Client: The target is an FeS cluster biogenesis domain-containing protein from Bacillaceae.

Target sequence: MKEEDNMKLTVTETALEKIQALQDETHRYLVLFYDTVGIGCKVNGIPTVRLAEEPRARDIEVESEALPALIDQQQEVFFAEEVKLDFSNNVFRLSSKEGYLNALIPQTHLTQTDFIENKTEASRGDSC

Starting minibinder: MSKEELIEKYLKELEEFAKKYGLEEEYYDVKDLFIEQIDYHIKDSKGFLEYYYKNSLEILKEMAEEEEKKKKKNQ

Predicted starting complex, target first:
Amino acid sequence: MKEEDNMKLTVTETALEKIQALQDETHRYLVLFYDTVGIGCKVNGIPTVRLAEEPRARDIEVESEALPALIDQQQEVFFAEEVKLDFSNNVFRLSSKEGYLNALIPQTHLTQTDFIENKTEASRGDSC
Amino acid sequence: MSKEELIEKYLKELEEFAKKYGLEEEYYDVKDLFIEQIDYHIKDSKGFLEYYYKNSLEILKEMAEEEEKKKKKNQ
Repeated sequence: MKEEDNMKLTVTETALEKIQALQDETHRYLVLFYDTVGIGCKVNGIPTVRLAEEPRARDIEVESEALPALIDQQQEVFFAEEVKLDFSNNVFRLSSKEGYLNALIPQTHLTQTDFIENKTEASRGDSC
Repeated sequence: MSKEELIEKYLKELEEFAKKYGLEEEYYDVKDLFIEQIDYHIKDSKGFLEYYYKNSLEILKEMAEEEEKKKKKNQ
């Protein structure tokens, strides 16, 4: 009997169609990640998605019937056990049962392929 | 500037952009998402508000580009 619950991602049909239109053949993974670089804070960020060629060192699998999905093991706490990625009215939206994790994901964020949160870029050091 | 004033400023800028490109109806959809994002997360510092604004503006730009493609195909 399996005791652990894996994180599950539902990708709606409209979202999958749009991802397939944006995706090139080398970027086969959908990565769920917690974006602190865009906010400018190392500890506080927002959940989002991107496409990737390869898993990152800490990536683990996310259950998804639609396509291969990954998440940084250490960032899983910022999401939910079940999440849904939808695309409607030209907007990607990532949600949980409790509401939107990120309702404002532009298409260009999926095609930005090199989000590197581990870079030691200058941080403001300010409270987030 | 207060968080409420900053929110109002960003929404006005998004509305002005949307009107310029004939996206008034789309603006209301984006506005609803912007407000819901703020309400749900309790993440409303200036950095988060700027991030929501930038994403919202990019979404409207993507919609504007899609409309321009349709016009070119029809010509």

Consultant: Every structure and binding effect discussed here is predicted by computation, not measured.

Client: The first step is E62Y. Binder E62 rests against target P106 and Q107 and hydrogen-bonds to Q107 and T108.

Consultant: Computed binding goes down. Tyrosine keeps only the packing against Q107, so the lost hydrogen bonds probably matter. The starting design remains the parent, meaning the best so far.

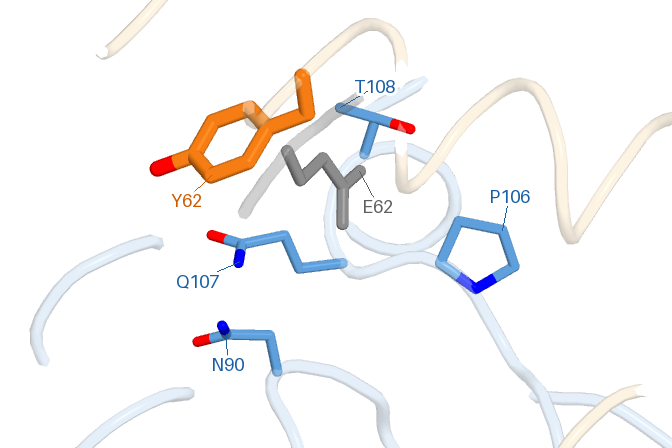
E62Y, with the old side chain gray, the new one orange, and target N90, P106, Q107 and T108 blue. Dashes in these pictures mark polar contacts in a single prediction; the text counts only contacts that most of the models share.

Client: What about Y51F? Binder Y51 hydrogen-bonds to target D35 and lies against G38, I39 and I46.

Consultant: It scores far below the parent. Phenylalanine preserves the packing but loses the bond to D35, which suggests the hydroxyl is an important anchor.

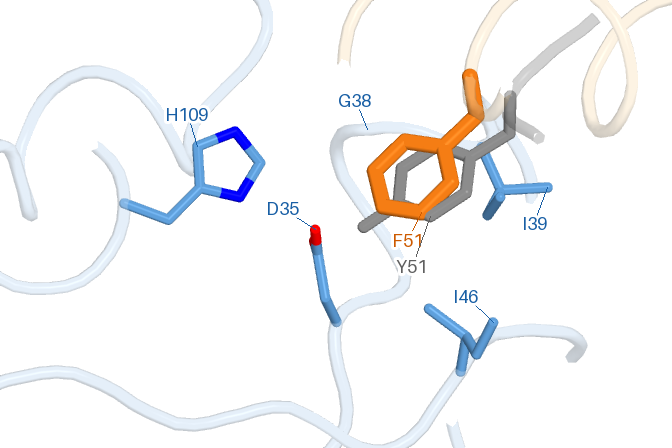
Y51F beside target D35, G38, I39 and I46.

Client: And H41R, E58F and I59L together? H41 bonds to the target backbone at Y100 and L101, E58 touches target P106, and I59 contacts target V91 and L104 through P106.

Consultant: The combination is predicted to be very damaging. No reliable bound arrangement emerges, so contacts cannot explain it and no single edit can be blamed.

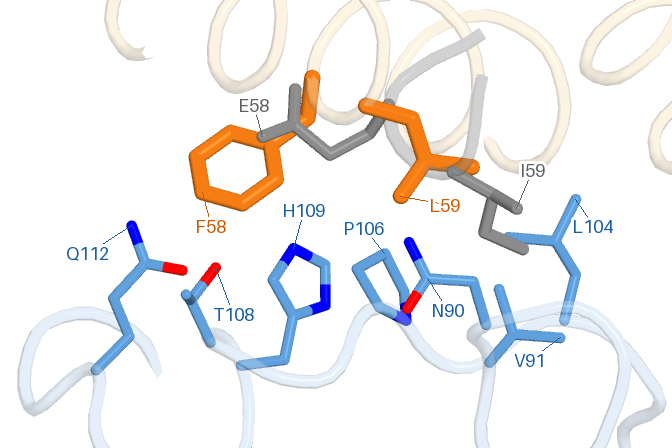
I59L and E58F near target V91, L104 and P106.

Client: Next is Y52V, in helix 3, where the tyrosine leans on target I46.

Consultant: That is predicted to weaken binding. Valine leaves I46 and only grazes target L104; it is probably too short to fill the space.

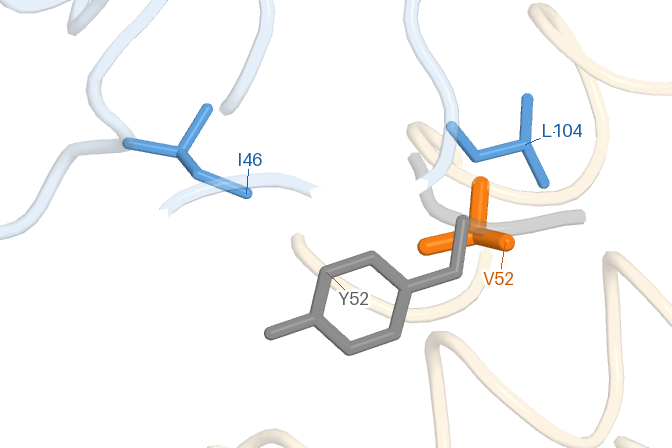
Y52V with target I46 and L104.

Client: G47V replaces a helix 3 glycine that hardly reaches target I39. What happens?

Consultant: It is predicted to be tolerated, but the parent stays. Valine packs against I39, a gain perhaps offset by binder Y51 losing contact with target G38.

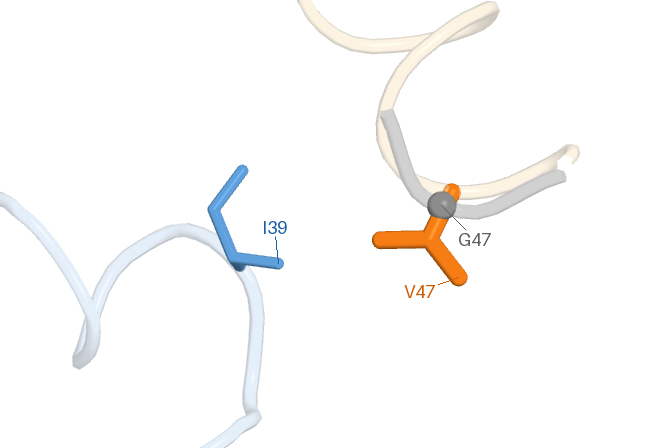
G47V next to target I39.

Client: How does F48H fare? The phenylalanine covers target I39, N44 and G45.

Consultant: It scores below the parent. Histidine still meets I39 and N44 and hydrogen-bonds to the G45 backbone, yet this patch seems to prefer a less polar partner.

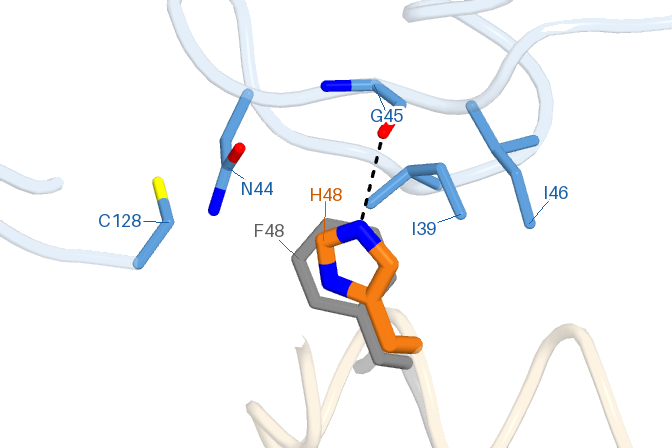
F48H among target I39, N44, G45 and I46.

Client: In helix 2, E36 sits against target Y100. What does E36Q do?

Consultant: Computed binding holds about level, and the edit is not kept. Glutamine only brushes Y100, suggesting that neither this contact nor the charge contributes much.

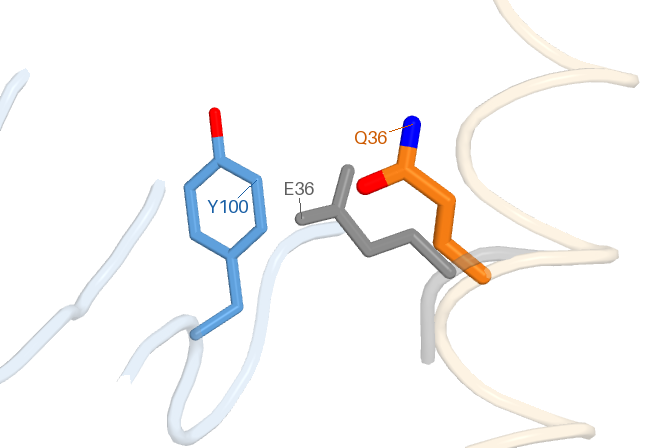
E36Q beside target Y100.

Client: Now F48L, Y52Q and N55Q. On the target, the phenylalanine meets I39, N44 and G45, and the tyrosine I46. The asparagine touches L104 and P106 and bonds to H109 and the L104 backbone.

Consultant: Together they are predicted to be damaging. Leucine retains only I39, binder Q52 makes glancing contacts, and binder Q55 loses L104. Thinner packing is a plausible cause, though the edits cannot be separated.

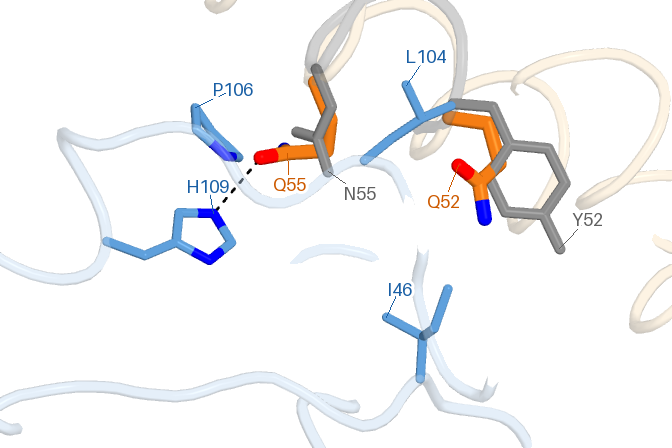
N55Q and Y52Q with target I46, L104, P106 and H109.

Client: What of Q37Y? This helix 2 glutamine touches target N102 and hydrogen-bonds to the backbone of L101 and A103.

Consultant: Computed binding goes down sharply. Tyrosine packs against target I46 and N102 but makes neither bond. The exposed backbone probably suits an amide, which can both donate and accept hydrogen bonds without a ring's bulk.

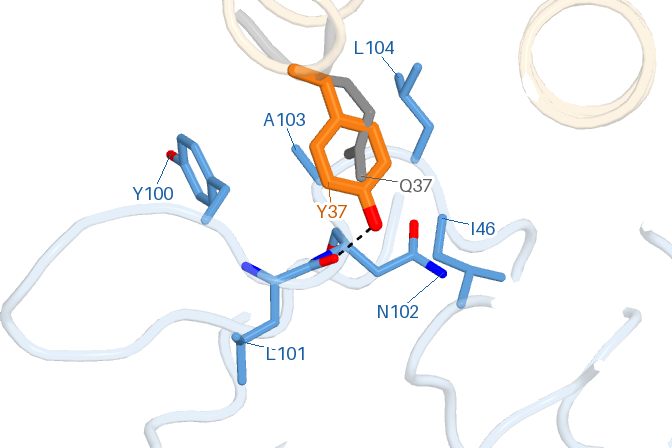
Q37Y near target I46, L101, N102 and A103.

Client: This step combines M1P, N55T and S56A. Binder M1 has no stable contact, S56 skims target L104, and N55 engages target L104, P106 and H109.

Consultant: The design scores well below the parent. Threonine keeps the packing but loses the hydrogen bonds to L104 and H109, while proline and alanine make no lasting contact. Those bonds may matter, but no edit is isolated.

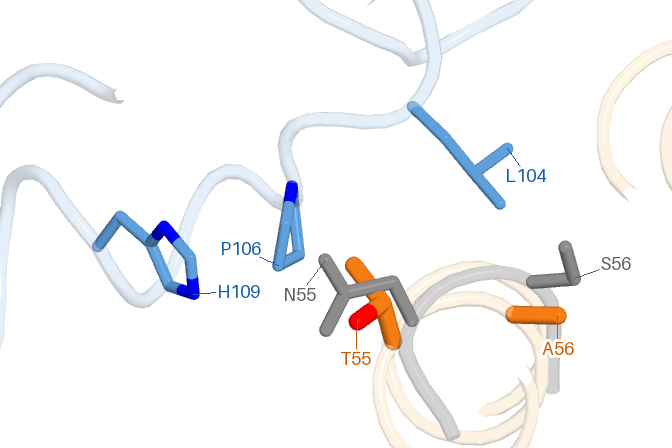
N55T and S56A beside target L104, P106 and H109.

Client: And D29S, where the helix 2 aspartate just grazes target N89?

Consultant: It is predicted to weaken binding. Serine grazes N89 too, so the local contacts don't explain the drop.

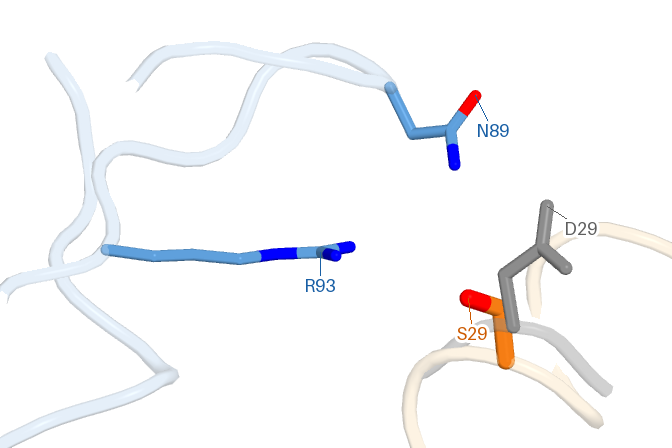
D29S with target N89 and R93.

Client: E58Q changes the helix 3 glutamate lying against target P106. How does it compare?

Consultant: Computed binding goes up, and this becomes the parent. Glutamine keeps P106 and adds target T108, while binder Y51 gains packing against target D35. A neutral amide may be easier to bury here than a charge.

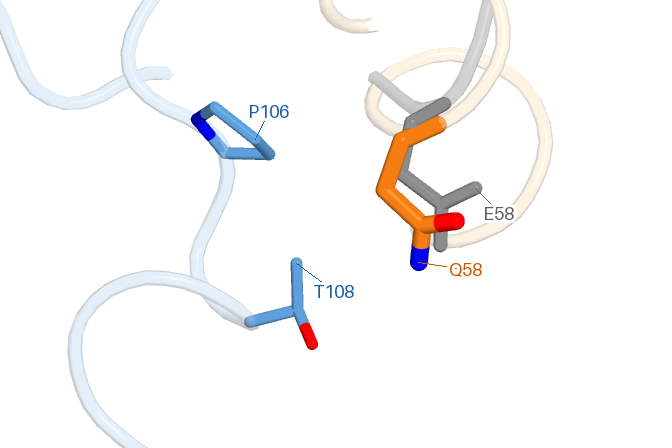
E58Q beside target P106 and T108.

Client: Then come L14M, V30I and Y52L. Binder L14 has no stable target contact, V30 brushes target L104, and Y52 rests on target I46.

Consultant: The set scores about even with the parent and is not kept. Methionine stays out of contact, leucine loses I46, and isoleucine settles against L104. That gain may offset the loss.

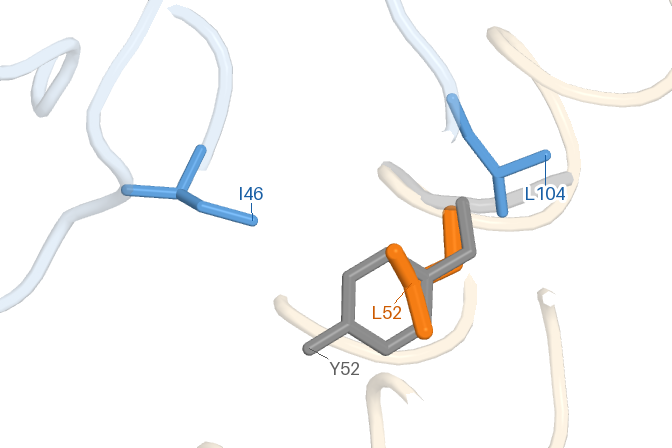
Y52L with target I46 and L104.

Client: What about N55F? In this parent, the asparagine packs against target L104 and P106.

Consultant: It is predicted to weaken binding greatly. Phenylalanine keeps both and adds target H109, while binder H41 loses its bonds to the target backbone. The bulky ring may shift how the binder sits, though the contacts don't settle it.

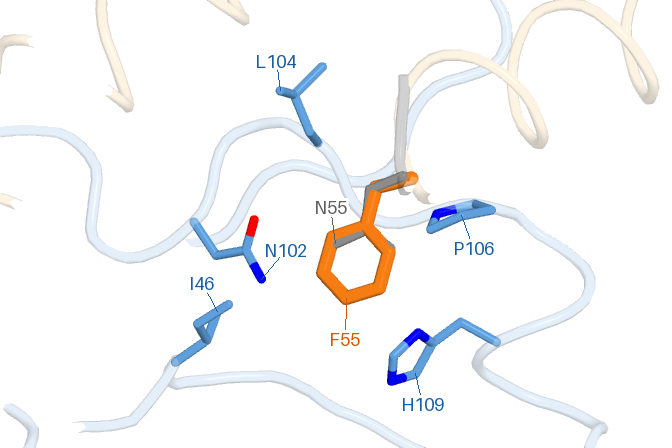
N55F among target L104, P106 and H109.

Client: Consider E26Q, V30I and F48M. Binder E26 makes no lasting contact, V30 skims target L104, and F48 covers target I39, N44 and G45.

Consultant: Computed binding is essentially unchanged, so the parent stays. Glutamine remains uninvolved, isoleucine grazes target V91 and L104, and methionine meets target N44 and I46. A long nonpolar side chain may be able to stand in for the ring.

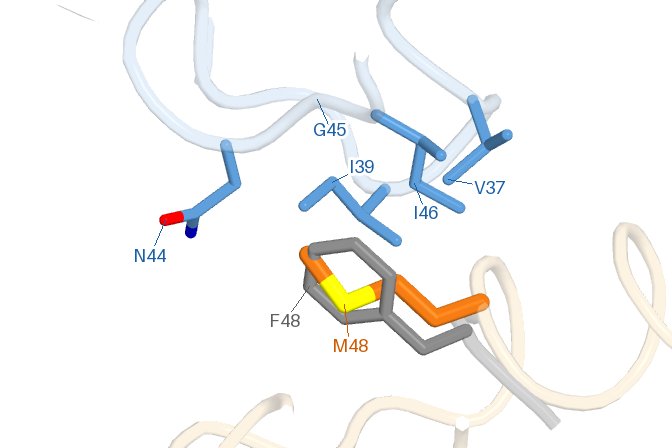
F48M near target I39, N44, G45 and I46.

Client: How about D29L, V30I and K54R? Binder D29 and V30 lightly touch target N89 and L104 respectively, and K54 has no stable contact.

Consultant: They are predicted to be advantageous, and all three carry forward. Leucine packs against N89, isoleucine against L104, and arginine just reaches target G38. Added nonpolar contact may explain it, but no edit earns sole credit. Binder H41 loses its bonds to the target backbone here too, so they appear dispensable.

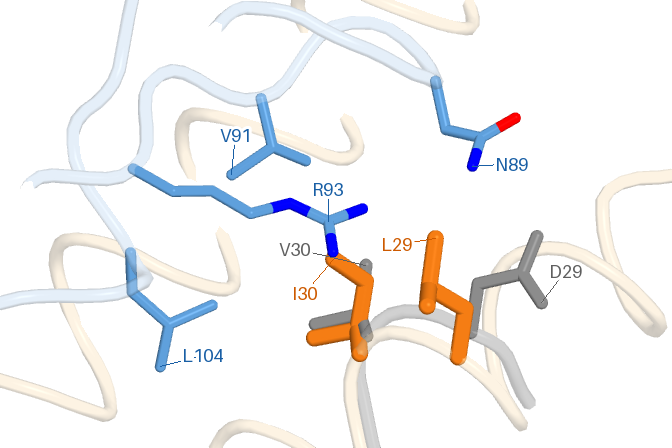
D29L and V30I with target N89, V91, R93 and L104.

Client: M63S alters a helix 3 methionine resting on target N90. What follows?

Consultant: It is predicted to be tolerated, without replacing the parent. Serine hydrogen-bonds to N90, and binder E66 gains a salt bridge with target K18. Polar contacts may compensate for the lost packing.

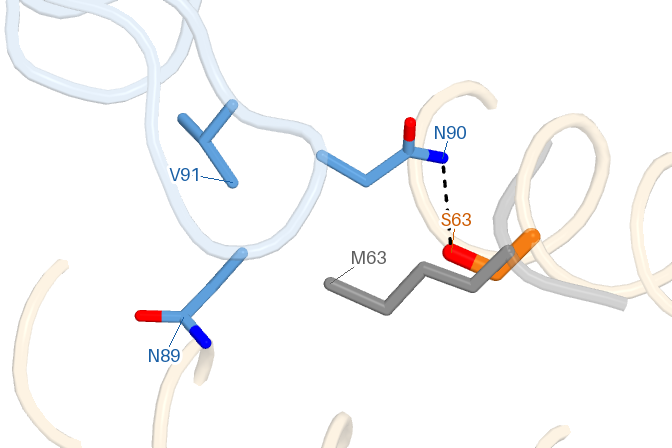
M63S beside target N89, N90 and V91.

Client: And D44P? That aspartate, in the loop before helix 3, has no lasting contact with the target.

Consultant: It scores above the parent and takes its place. Proline makes no stable contact either, so the interface offers no explanation. It may stiffen the loop in a suitable shape.

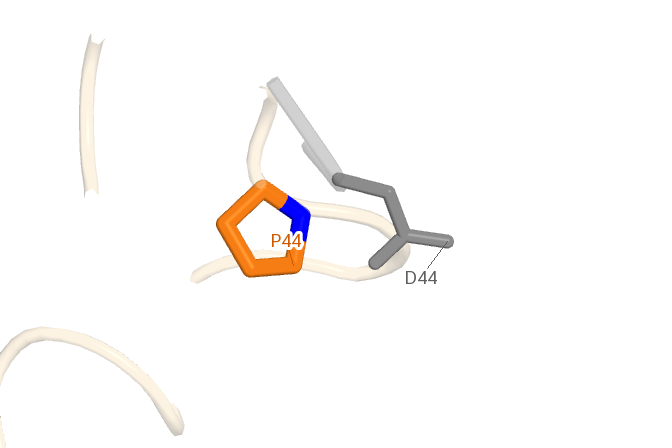
D44P, with no target residue close enough to draw.

Client: Which design is best overall?

Consultant: The one carrying D29L, V30I, D44P, K54R and E58Q. It scores far above the start, with a confidently predicted interface.

Final sequence: MSKEELIEKYLKELEEFAKKYGLEEEYYLIKDLFIEQIDYHIKPSKGFLEYYYRNSLQILKEMAEEEEKKKKKNQ

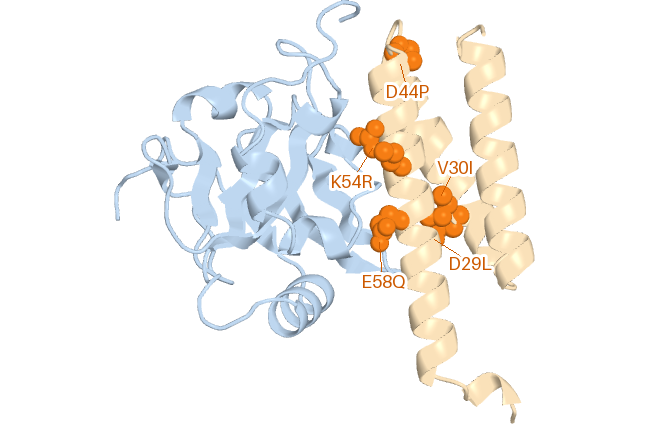
The final complex, with the target pale blue, the binder pale orange, and side chains that differ from the start as orange spheres.

Client: So what does this target want from a binder?

Consultant: The predictions favor helices 2 and 3 presenting nonpolar packing alongside well-placed hydrogen bonds. The clearest preferences are binder Q37, whose amide meets the target backbone, and binder Y51, which covers target I39 and I46 and bonds to target D35 initially and N102 in the final model. Large, mostly nonpolar side chains suit binder positions 48 and 52. Binder L33 and I59 cover target L104, though neither is varied alone.

Around target P106, the favored binder residues are asparagine at 55, neutral glutamine at 58 and hydrogen-bonding glutamate at 62. Binder L29, I30 and R54 are favored as a group, and loop P44 on its own, while positions 36, 47 and 63 allow some latitude.

The predictions argue against removing the hydroxyl at binder position 51, putting aromatic rings at 37, 55 or 62, or using serine at 29, histidine at 48 or valine at 52.